# Nanobody swaps against a Bacillota metal-binding protein

Target, a metal-binding protein from Bacillota (possibly one domain of it), numbered sequentially: MNYNDKLSKIKGFIYSKGVHLVKDIYPTEIIIDEKVRKYCKQNKCGEYGNNFMCPPFVGSIEDFREELKKYKHGLIVMIKDRIVNGNDENRYYNSAKKLHNILLEVENECKKNYFNNVKVLIGGNCRICNPCVAALGEEKCKYPKKARPSLEAMGIDVVNTCKQIGIVVEFKTDEVMWIGLVLL

Starting nanobody, the first parent sequence, also numbered sequentially rather than by an antibody scheme: QVQLQESGGGLVQAGGSLRLSCATSTHIFSLGTMAWFRQAPGKEREFVAVLVIDVGFTDYANSVKNRFTISRDNAKNTVYLQMNSLKPEDTAVYYCAATYEEIRSDRPEDYDNWGQGTQVTVSS

The two are predicted to dock like this:
């Protein structure tokens, strides 16, 4: 199976999971900006230092830039979901949890059948534990095989990265959008 | 702008079959996604089927799953909707829709280009 056939198979698999959009991105098109880490450090979401998949635990932006050199291709993965009440936090984050699970399935499918090196990044913070046991003072993640960092946790400027490949990230009152990344 | 032309509608008895065609004015692989929608009198336009062109992924509304099949003929730049086991509630104007982005969507607002529609009437 040639490289383009592998990509086509994986895209079909991702669409079969209910994903709205799968779009090609080269690792060199991913915009990494120290300003994203500055916003994380302001800790407005409460997860800085309290989630093993968030800064400072996830390592430096420079380490991630070096890691990106291992990958030849990427897929931006977008899920959309309708929301009725924007104040219902459980409904708002249900689609983020769905995307996390889809990306784990995609990672496994890629590793099993198609690619030697695979990395996935989720939309929103890791919510496997609520709260993450880092916030309880534990030294290690309980679910290291399933926990994944977000694009923003790794310093990716999601809005401008998506804009570079023709995706407009747009807020709508009746809809939530979550973006993940698959590196191959 | 791509132009879309539906054909194949008509009157059919319940339990019968029809095949709708949607001819495109451009090479089919220049499009990202094509879909079928339908609109019954007094109702909103509803999703029927979607084809993500490059990967060949298809999906369907629950109400038509296992009865309808979306397919394509690349040489003719045409997408089809095969409709089997037709019911009176399938009576509607059927619209072909397209967008240049590779998306899986059941929402009419995600499609930029629409045909004029073809009437399907299923009698008891």

Every structure and binding outcome on this page is a computer estimate, the outcomes drawn from predicted interfaces, and none has been measured in the laboratory.

## Round 1: Phe57Trp

Phe57Trp, in the binder's CDR2, is a much poorer predicted binder than the parent sequence, which stays in place. Phe57 packs against Tyr15 and Ser16 on a helix of the target. With Trp there, the model no longer places the residue reliably, so no new contacts can be read. Both side chains are aromatic, so aromaticity alone is not enough; the greater bulk of Trp is a likely reason for the drop.

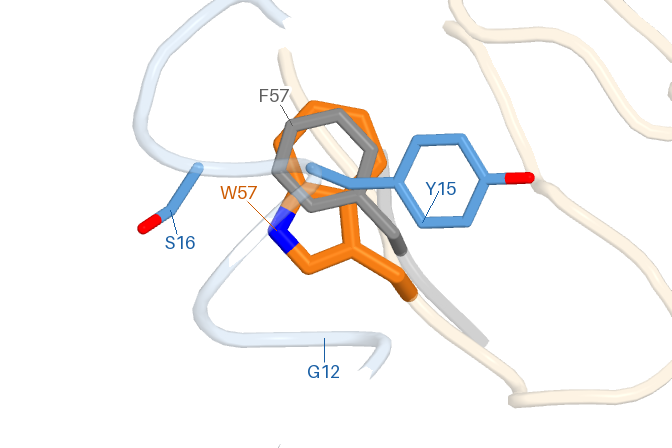
Close-up of Phe57Trp, with the old side chain in gray, the new one in orange and the target's Gly12, Tyr15 and Ser16 in blue. Dashes in these pictures mark polar contacts in a single prediction; the text counts only contacts that most of the models share.

## Round 2: Ser105Thr

The Ser105Thr swap in CDR3 is predicted to be strongly deleterious, and the parent sequence is kept. Ser105 makes only slight contact with the target's His20, on a strand, and Thr105 has no dependable position in the model. So small a contact does not explain so large a loss. Thr keeps the hydroxyl and adds a methyl group, so one possibility is that this spot has little room to spare.

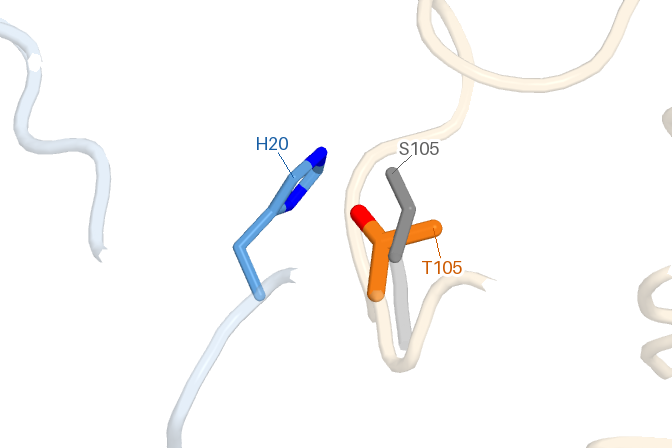
Close-up of Ser105Thr beside the target's His20.

## Round 3: Asp54Tyr

Asp54Tyr, in CDR2, comes out neutral: the calculation puts it about level with the parent sequence, which is not replaced. Neither Asp54 nor Tyr54 makes a steady contact with the target, which fits the flat result. One change appears elsewhere, as the binder's Glu101 in CDR3 now forms a salt bridge with the target's Lys23. That opposite-charge pairing looks attractive, yet here it comes with no predicted gain.

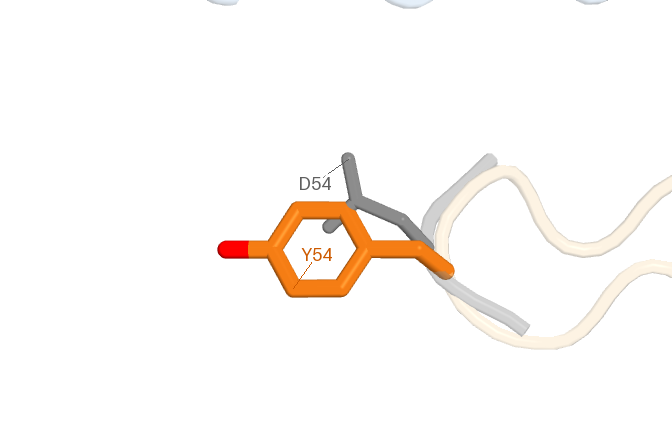
Close-up of Asp54Tyr, where no target residue is close enough to be drawn.

## Round 4: Glu102Ser

Glu102Ser, in CDR3, is a better predicted binder than its parent and becomes the new parent sequence. The backbone of residue 102 hydrogen-bonds to the target's Tyr15 both before and after, so that contact cannot account for the gain. What changes is the side chain, from long and negatively charged to small and neutral, which may sit more easily beside Tyr15. The Glu101 salt bridge with the target's Lys23 also appears, but Round 3 shows that it need not bring a gain by itself.

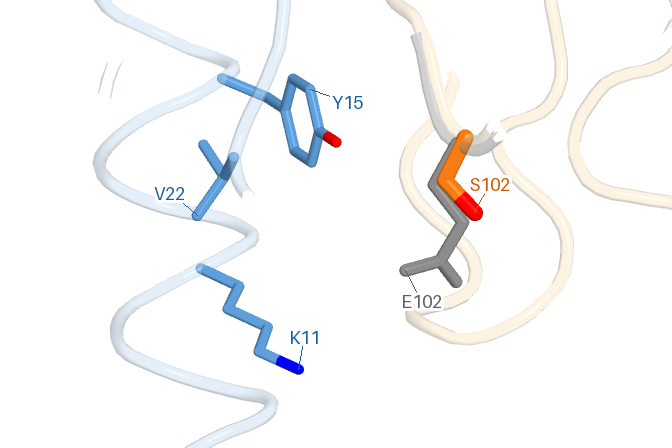
Close-up of Glu102Ser with the target's Lys11, Tyr15 and Val22.

## Round 5: Phe57Leu/Ser102Thr/Arg104Lys/Glu109Ala

The combination Phe57Leu/Ser102Thr/Arg104Lys/Glu109Ala scores far below the parent sequence and is not carried forward. In the parent, Phe57 packs on the target's Tyr15 and Ser16, and the backbone of Ser102 bonds to Tyr15. Arg104 lies against Tyr15 and Gly18 while pairing backbone to backbone with His20, and Glu109 forms a salt bridge with Arg82. None of the four new residues is placed with confidence. Ala109 certainly cannot form a salt bridge, but the round does not show how much of the loss belongs to any one swap.

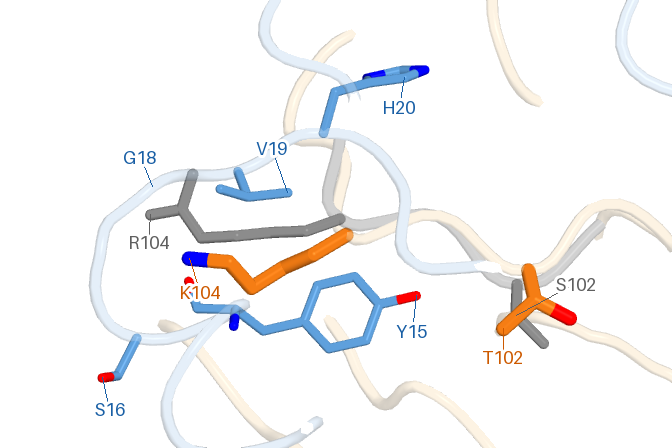
Close-up of Arg104Lys and Ser102Thr, the variant laid onto the earlier design's pose, with the target's Tyr15, Ser16, Gly18, Val19 and His20.

## Round 6: Phe57Val/Ser102Arg/Arg104Ser/Ser105Ala

Taken together, Phe57Val/Ser102Arg/Arg104Ser/Ser105Ala is strongly disfavored by the calculation, and the parent sequence holds. The swaps touch the Phe57 packing on the target's Tyr15 and Ser16, the Ser102 and Arg104 contacts around Tyr15, Gly18 and His20, and the light touch of Ser105 on His20. The model offers no trustworthy position for any of the replacements. Val57 and Ser104 are both smaller than what they replace, so lost packing is a plausible part of the story, but the blame cannot be divided.

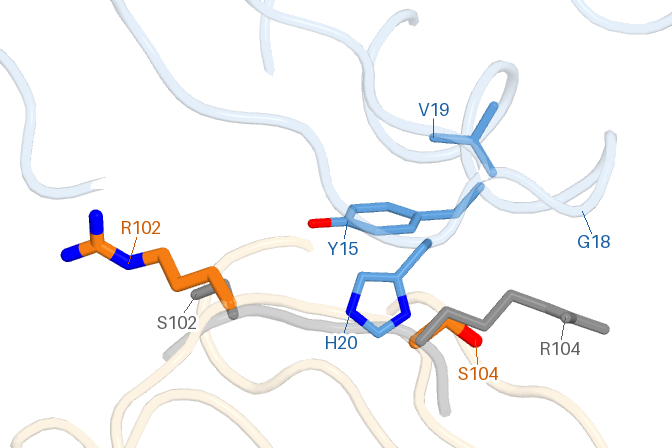
Close-up of Ser102Arg and Arg104Ser, the variant laid onto the earlier design's pose, with the target's Tyr15, Gly18, Val19 and His20.

## Round 7: Val52Asp

Val52Asp, in CDR2, is expected to reduce affinity sharply, so the parent sequence remains. Val52 packs its greasy side chain against the target's Tyr15. Asp52 is not placed reliably, and its negative charge is a poor substitute for a hydrophobic contact with an aromatic ring, which probably explains the result.

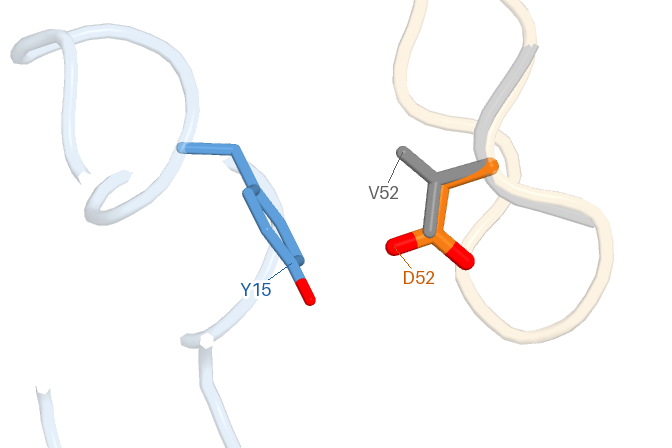
Close-up of Val52Asp, the variant laid onto the earlier design's pose, with the target's Tyr15.

## Round 8: Thr33Ser/Met34Val/Asp54Glu/Arg104Asn

The four-part swap Thr33Ser/Met34Val/Asp54Glu/Arg104Asn is favored by the calculation over the parent sequence and takes its place. Residues 33 and 34, in CDR1, have no steady target contact before or after. In CDR2, Glu54 gains a salt bridge with the target's Lys11, though it also sits near the like-charged Asp24. In CDR3, Asn104 gives up Arg104's contact with Gly18 but keeps its packing on Tyr15 and its backbone pairing with His20. The new salt bridge is an appealing explanation, but the four swaps arrived together and none can be credited alone.

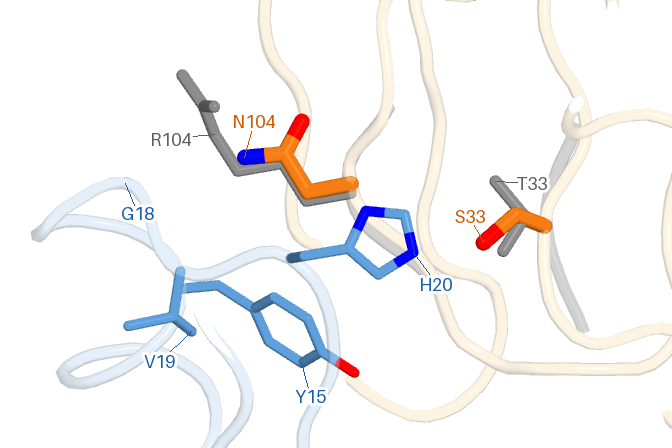
Close-up of Arg104Asn and Thr33Ser with the target's Tyr15, Gly18, Val19 and His20.

## Round 9: Ser102Met

Ser102Met is a poorer predicted binder, and the parent sequence is unchanged. The backbone hydrogen bond to the target's Tyr15 survives, and Met102 even adds packing on that same ring. An extra contact is therefore no guarantee of a better design. The likely cost is size, since Met puts a much longer side chain where Ser was.

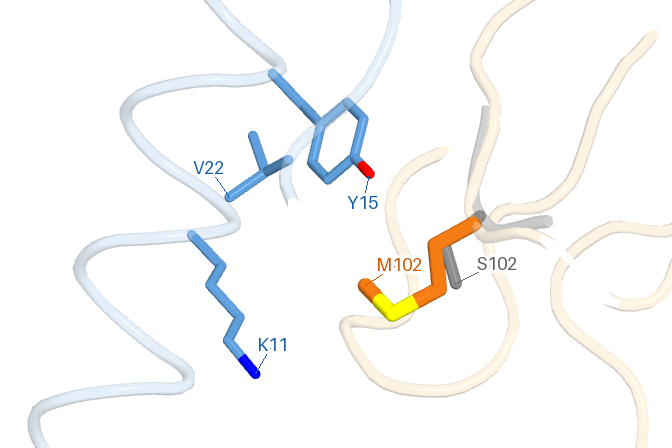
Close-up of Ser102Met with the target's Lys11, Tyr15 and Val22.

## Round 10: Ile103Leu

Ile103Leu, in CDR3, is predicted to be neutral, so the parent sequence carries on. Ile103 packs on the target's strand residues His20 and Leu21, and Leu103 does the same. The two side chains are equally hydrophobic in character and have the same number of atoms, which fits the result. The Asn104 side chain also picks up a hydrogen bond to the backbone of the target's Val19, without a visible benefit.

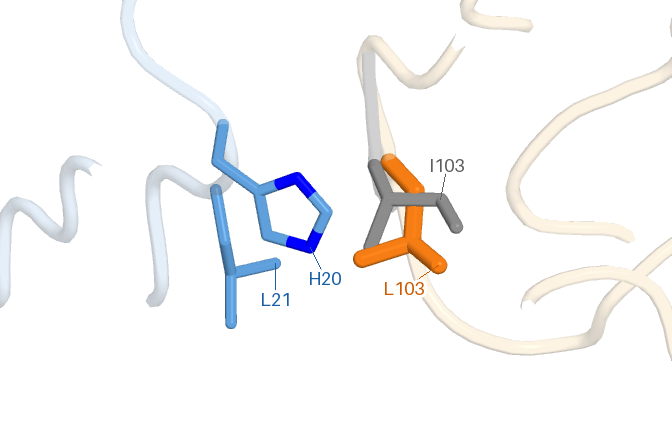
Close-up of Ile103Leu with the target's His20 and Leu21.

## Round 11: Val55Leu

Val55Leu, in CDR2, scores below the parent sequence and is dropped. Val55 packs on the target's Lys11 and Tyr15; Leu55 keeps both and reaches Ser8 as well. Meanwhile, neighboring Glu54 loses its salt bridge with Lys11, along with its closeness to Asp24. The larger side chain may disturb that charge pairing, which would outweigh the added packing.

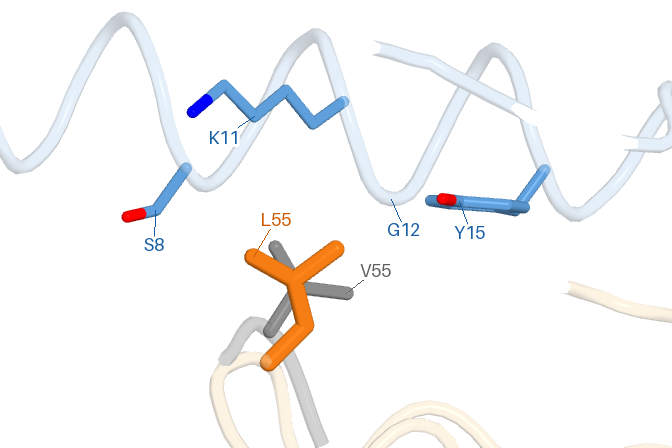
Close-up of Val55Leu with the target's Ser8, Lys11, Gly12 and Tyr15.

## Round 12: Glu54Ser/Ile103Thr/Arg107Ser/Glu109Asp

Glu54Ser/Ile103Thr/Arg107Ser/Glu109Asp, as a set, is predicted to be highly deleterious, leaving the parent sequence in place. In the parent, Glu54 bridges to the target's Lys11, Ile103 packs on His20 and Leu21, and Glu109 bridges to Arg82. Arg107 forms a salt bridge with Glu175 and packs on Arg82 despite their matching charges. None of the new residues has a reliable position. Ser at 54 and 107 removes the charge needed for two of those salt bridges, a likely contributor, though the separate effects stay hidden.

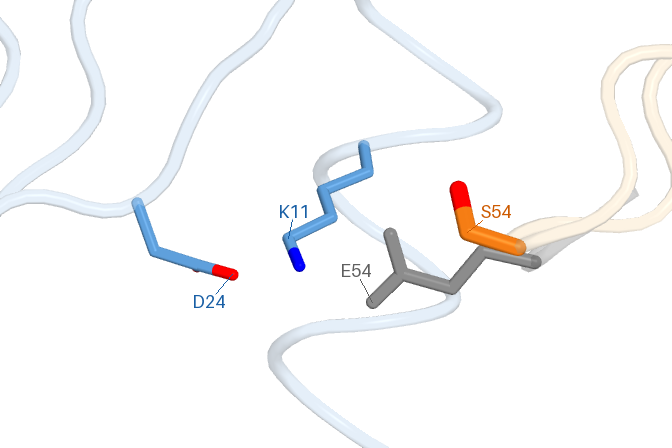
Close-up of Glu54Ser, the variant laid onto the earlier design's pose, with the target's Lys11 and Asp24.

## Round 13: Ile103Val

Ile103Val makes no real difference in the calculation, and the parent sequence is retained. Val103 still packs on the target's His20 but loses the contact with Leu21, as might be expected from a slightly shorter side chain. Since it remains hydrophobic, the position seems to tolerate that small loss.

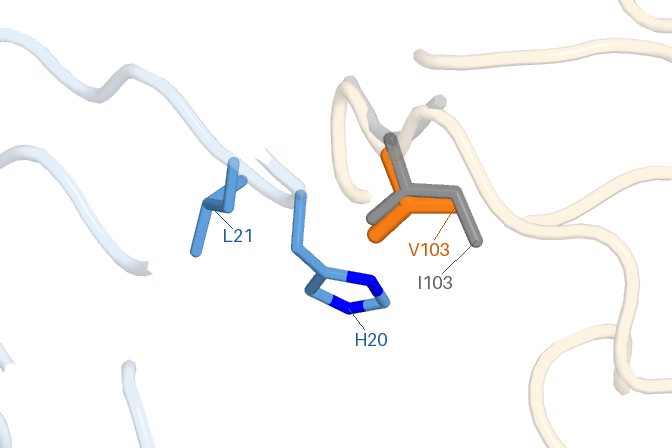
Close-up of Ile103Val with the target's His20 and Leu21.

## Round 14: Val55Ser/Ser102His/Asn104Tyr/Ser105Leu

With Val55Ser/Ser102His/Asn104Tyr/Ser105Leu in place, the design is a far poorer predicted binder than the parent sequence, which stands. Val55 packs on the target's Lys11 and Tyr15, Ser102 and Asn104 contact Tyr15 and His20, and Ser105 lies lightly against His20. All four replacements lack a confident placement. Three of them are much bulkier than the originals, so crowding in CDR3 is a reasonable suspicion, but it cannot be separated from the loss of Val55.

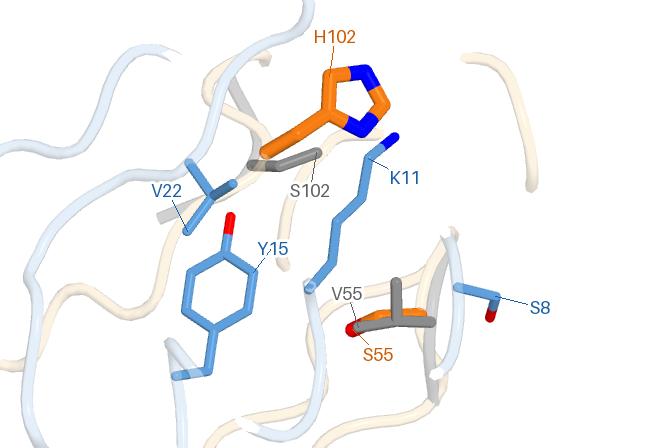
Close-up of Val55Ser and Ser102His, the variant laid onto the earlier design's pose, with the target's Ser8, Lys11, Tyr15 and Val22.

## Round 15: Ser102Arg

Ser102Arg, tried alone, is expected to reduce affinity greatly, and the parent sequence is kept. The backbone hydrogen bond to the target's Tyr15 is still there, so its loss is not the cause. Arg is long and positively charged where Ser is small and neutral. As with Met102, size is the likeliest problem, and charge may add to it.

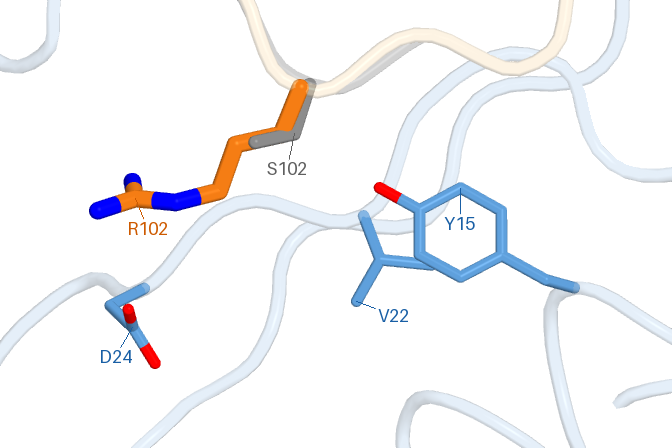
Close-up of Ser102Arg with the target's Tyr15, Val22 and Asp24.

## Round 16: Phe57Asn

Phe57Asn is strongly disfavored by the calculation and goes no further than this round. Asn57 still touches the target's Tyr15 but no longer reaches Ser16. A small polar side chain offers much less hydrophobic surface than Phe, which probably leaves the contact with Tyr15 weaker.

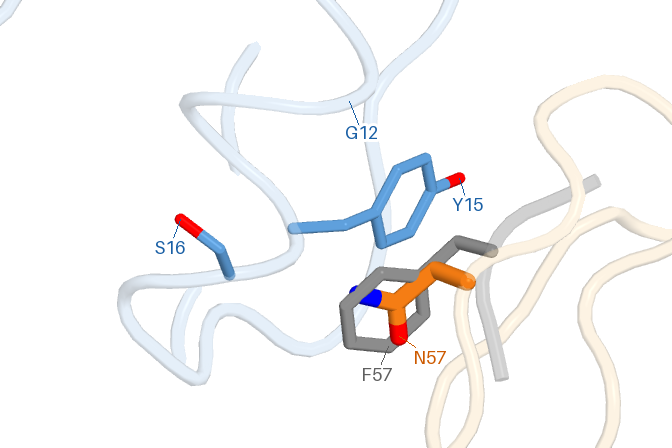
Close-up of Phe57Asn with the target's Gly12, Tyr15 and Ser16.

## Round 17: Asn104Asp

Asn104Asp scores far below the parent sequence, which is not replaced. Asn104 packs on the target's Tyr15 and pairs backbone to backbone with His20, whereas Asp104 has no dependable placement. The two side chains are nearly the same size, so the added negative charge is the likeliest culprit.

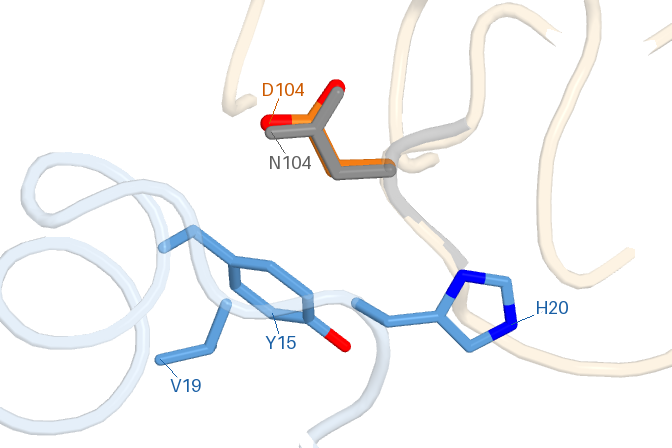
Close-up of Asn104Asp, the variant laid onto the earlier design's pose, with the target's Tyr15, Val19 and His20.

## The best design

The parent sequence left standing is the Round 8 design, which carries Glu102Ser plus Thr33Ser/Met34Val/Asp54Glu/Arg104Asn. It is a far better predicted binder than the starting nanobody, though confidence in its modelled interface is only moderate.

Best design overall: QVQLQESGGGLVQAGGSLRLSCATSTHIFSLGSVAWFRQAPGKEREFVAVLVIEVGFTDYANSVKNRFTISRDNAKNTVYLQMNSLKPEDTAVYYCAATYESINSDRPEDYDNWGQGTQVTVSS

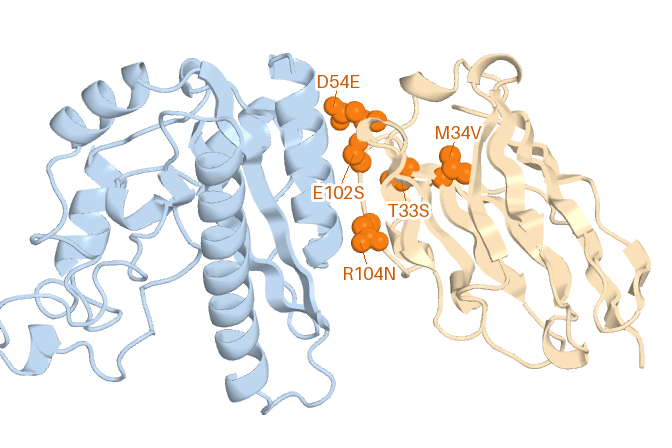
The whole final complex, with the target in pale blue, the binder in pale orange and the side chains that differ from the start as orange spheres.

## What this target wants from a binder

The modelled interface centers on the target's Tyr15, which meets binder residues 52, 55, 57, 102 and 104. The predictions favor Phe at 57: Trp and Asn each fall far behind alone, and Leu and Val fail within larger sets. They also favor a compact hydrophobic residue at 52 and 55. Asp at 52 is heavily penalized, and Leu at 55 is somewhat worse than Val.

Position 102 favors a small, neutral side chain. Ser improves on Glu, while Met and Arg both lose ground even though the backbone bond to Tyr15 persists. Position 103 needs a hydrophobic residue to cover His20 and Leu21, and Ile, Leu and Val serve about equally; Thr was seen only in a failed set. At 104, Asn works and Asp alone does not, so a negative charge is best avoided. Ser is the safe choice at 105, where even Thr is strongly disfavored.

Charge pairing frames this core: Glu54 with Lys11, Glu101 with Lys23, Arg107 with Glu175 and Glu109 with Arg82. Keeping these pairs is sensible, but the evidence is softer. Position 101 was never swapped, 107 and 109 changed only within sets, and Glu54 arrived alongside three other swaps. The swaps at 33 and 34, which have no steady target contact, were never tested apart from that group either.

Across the rounds, the predictions favor fit over contact count: a bulkier side chain can add a contact and still make a poorer predicted binder.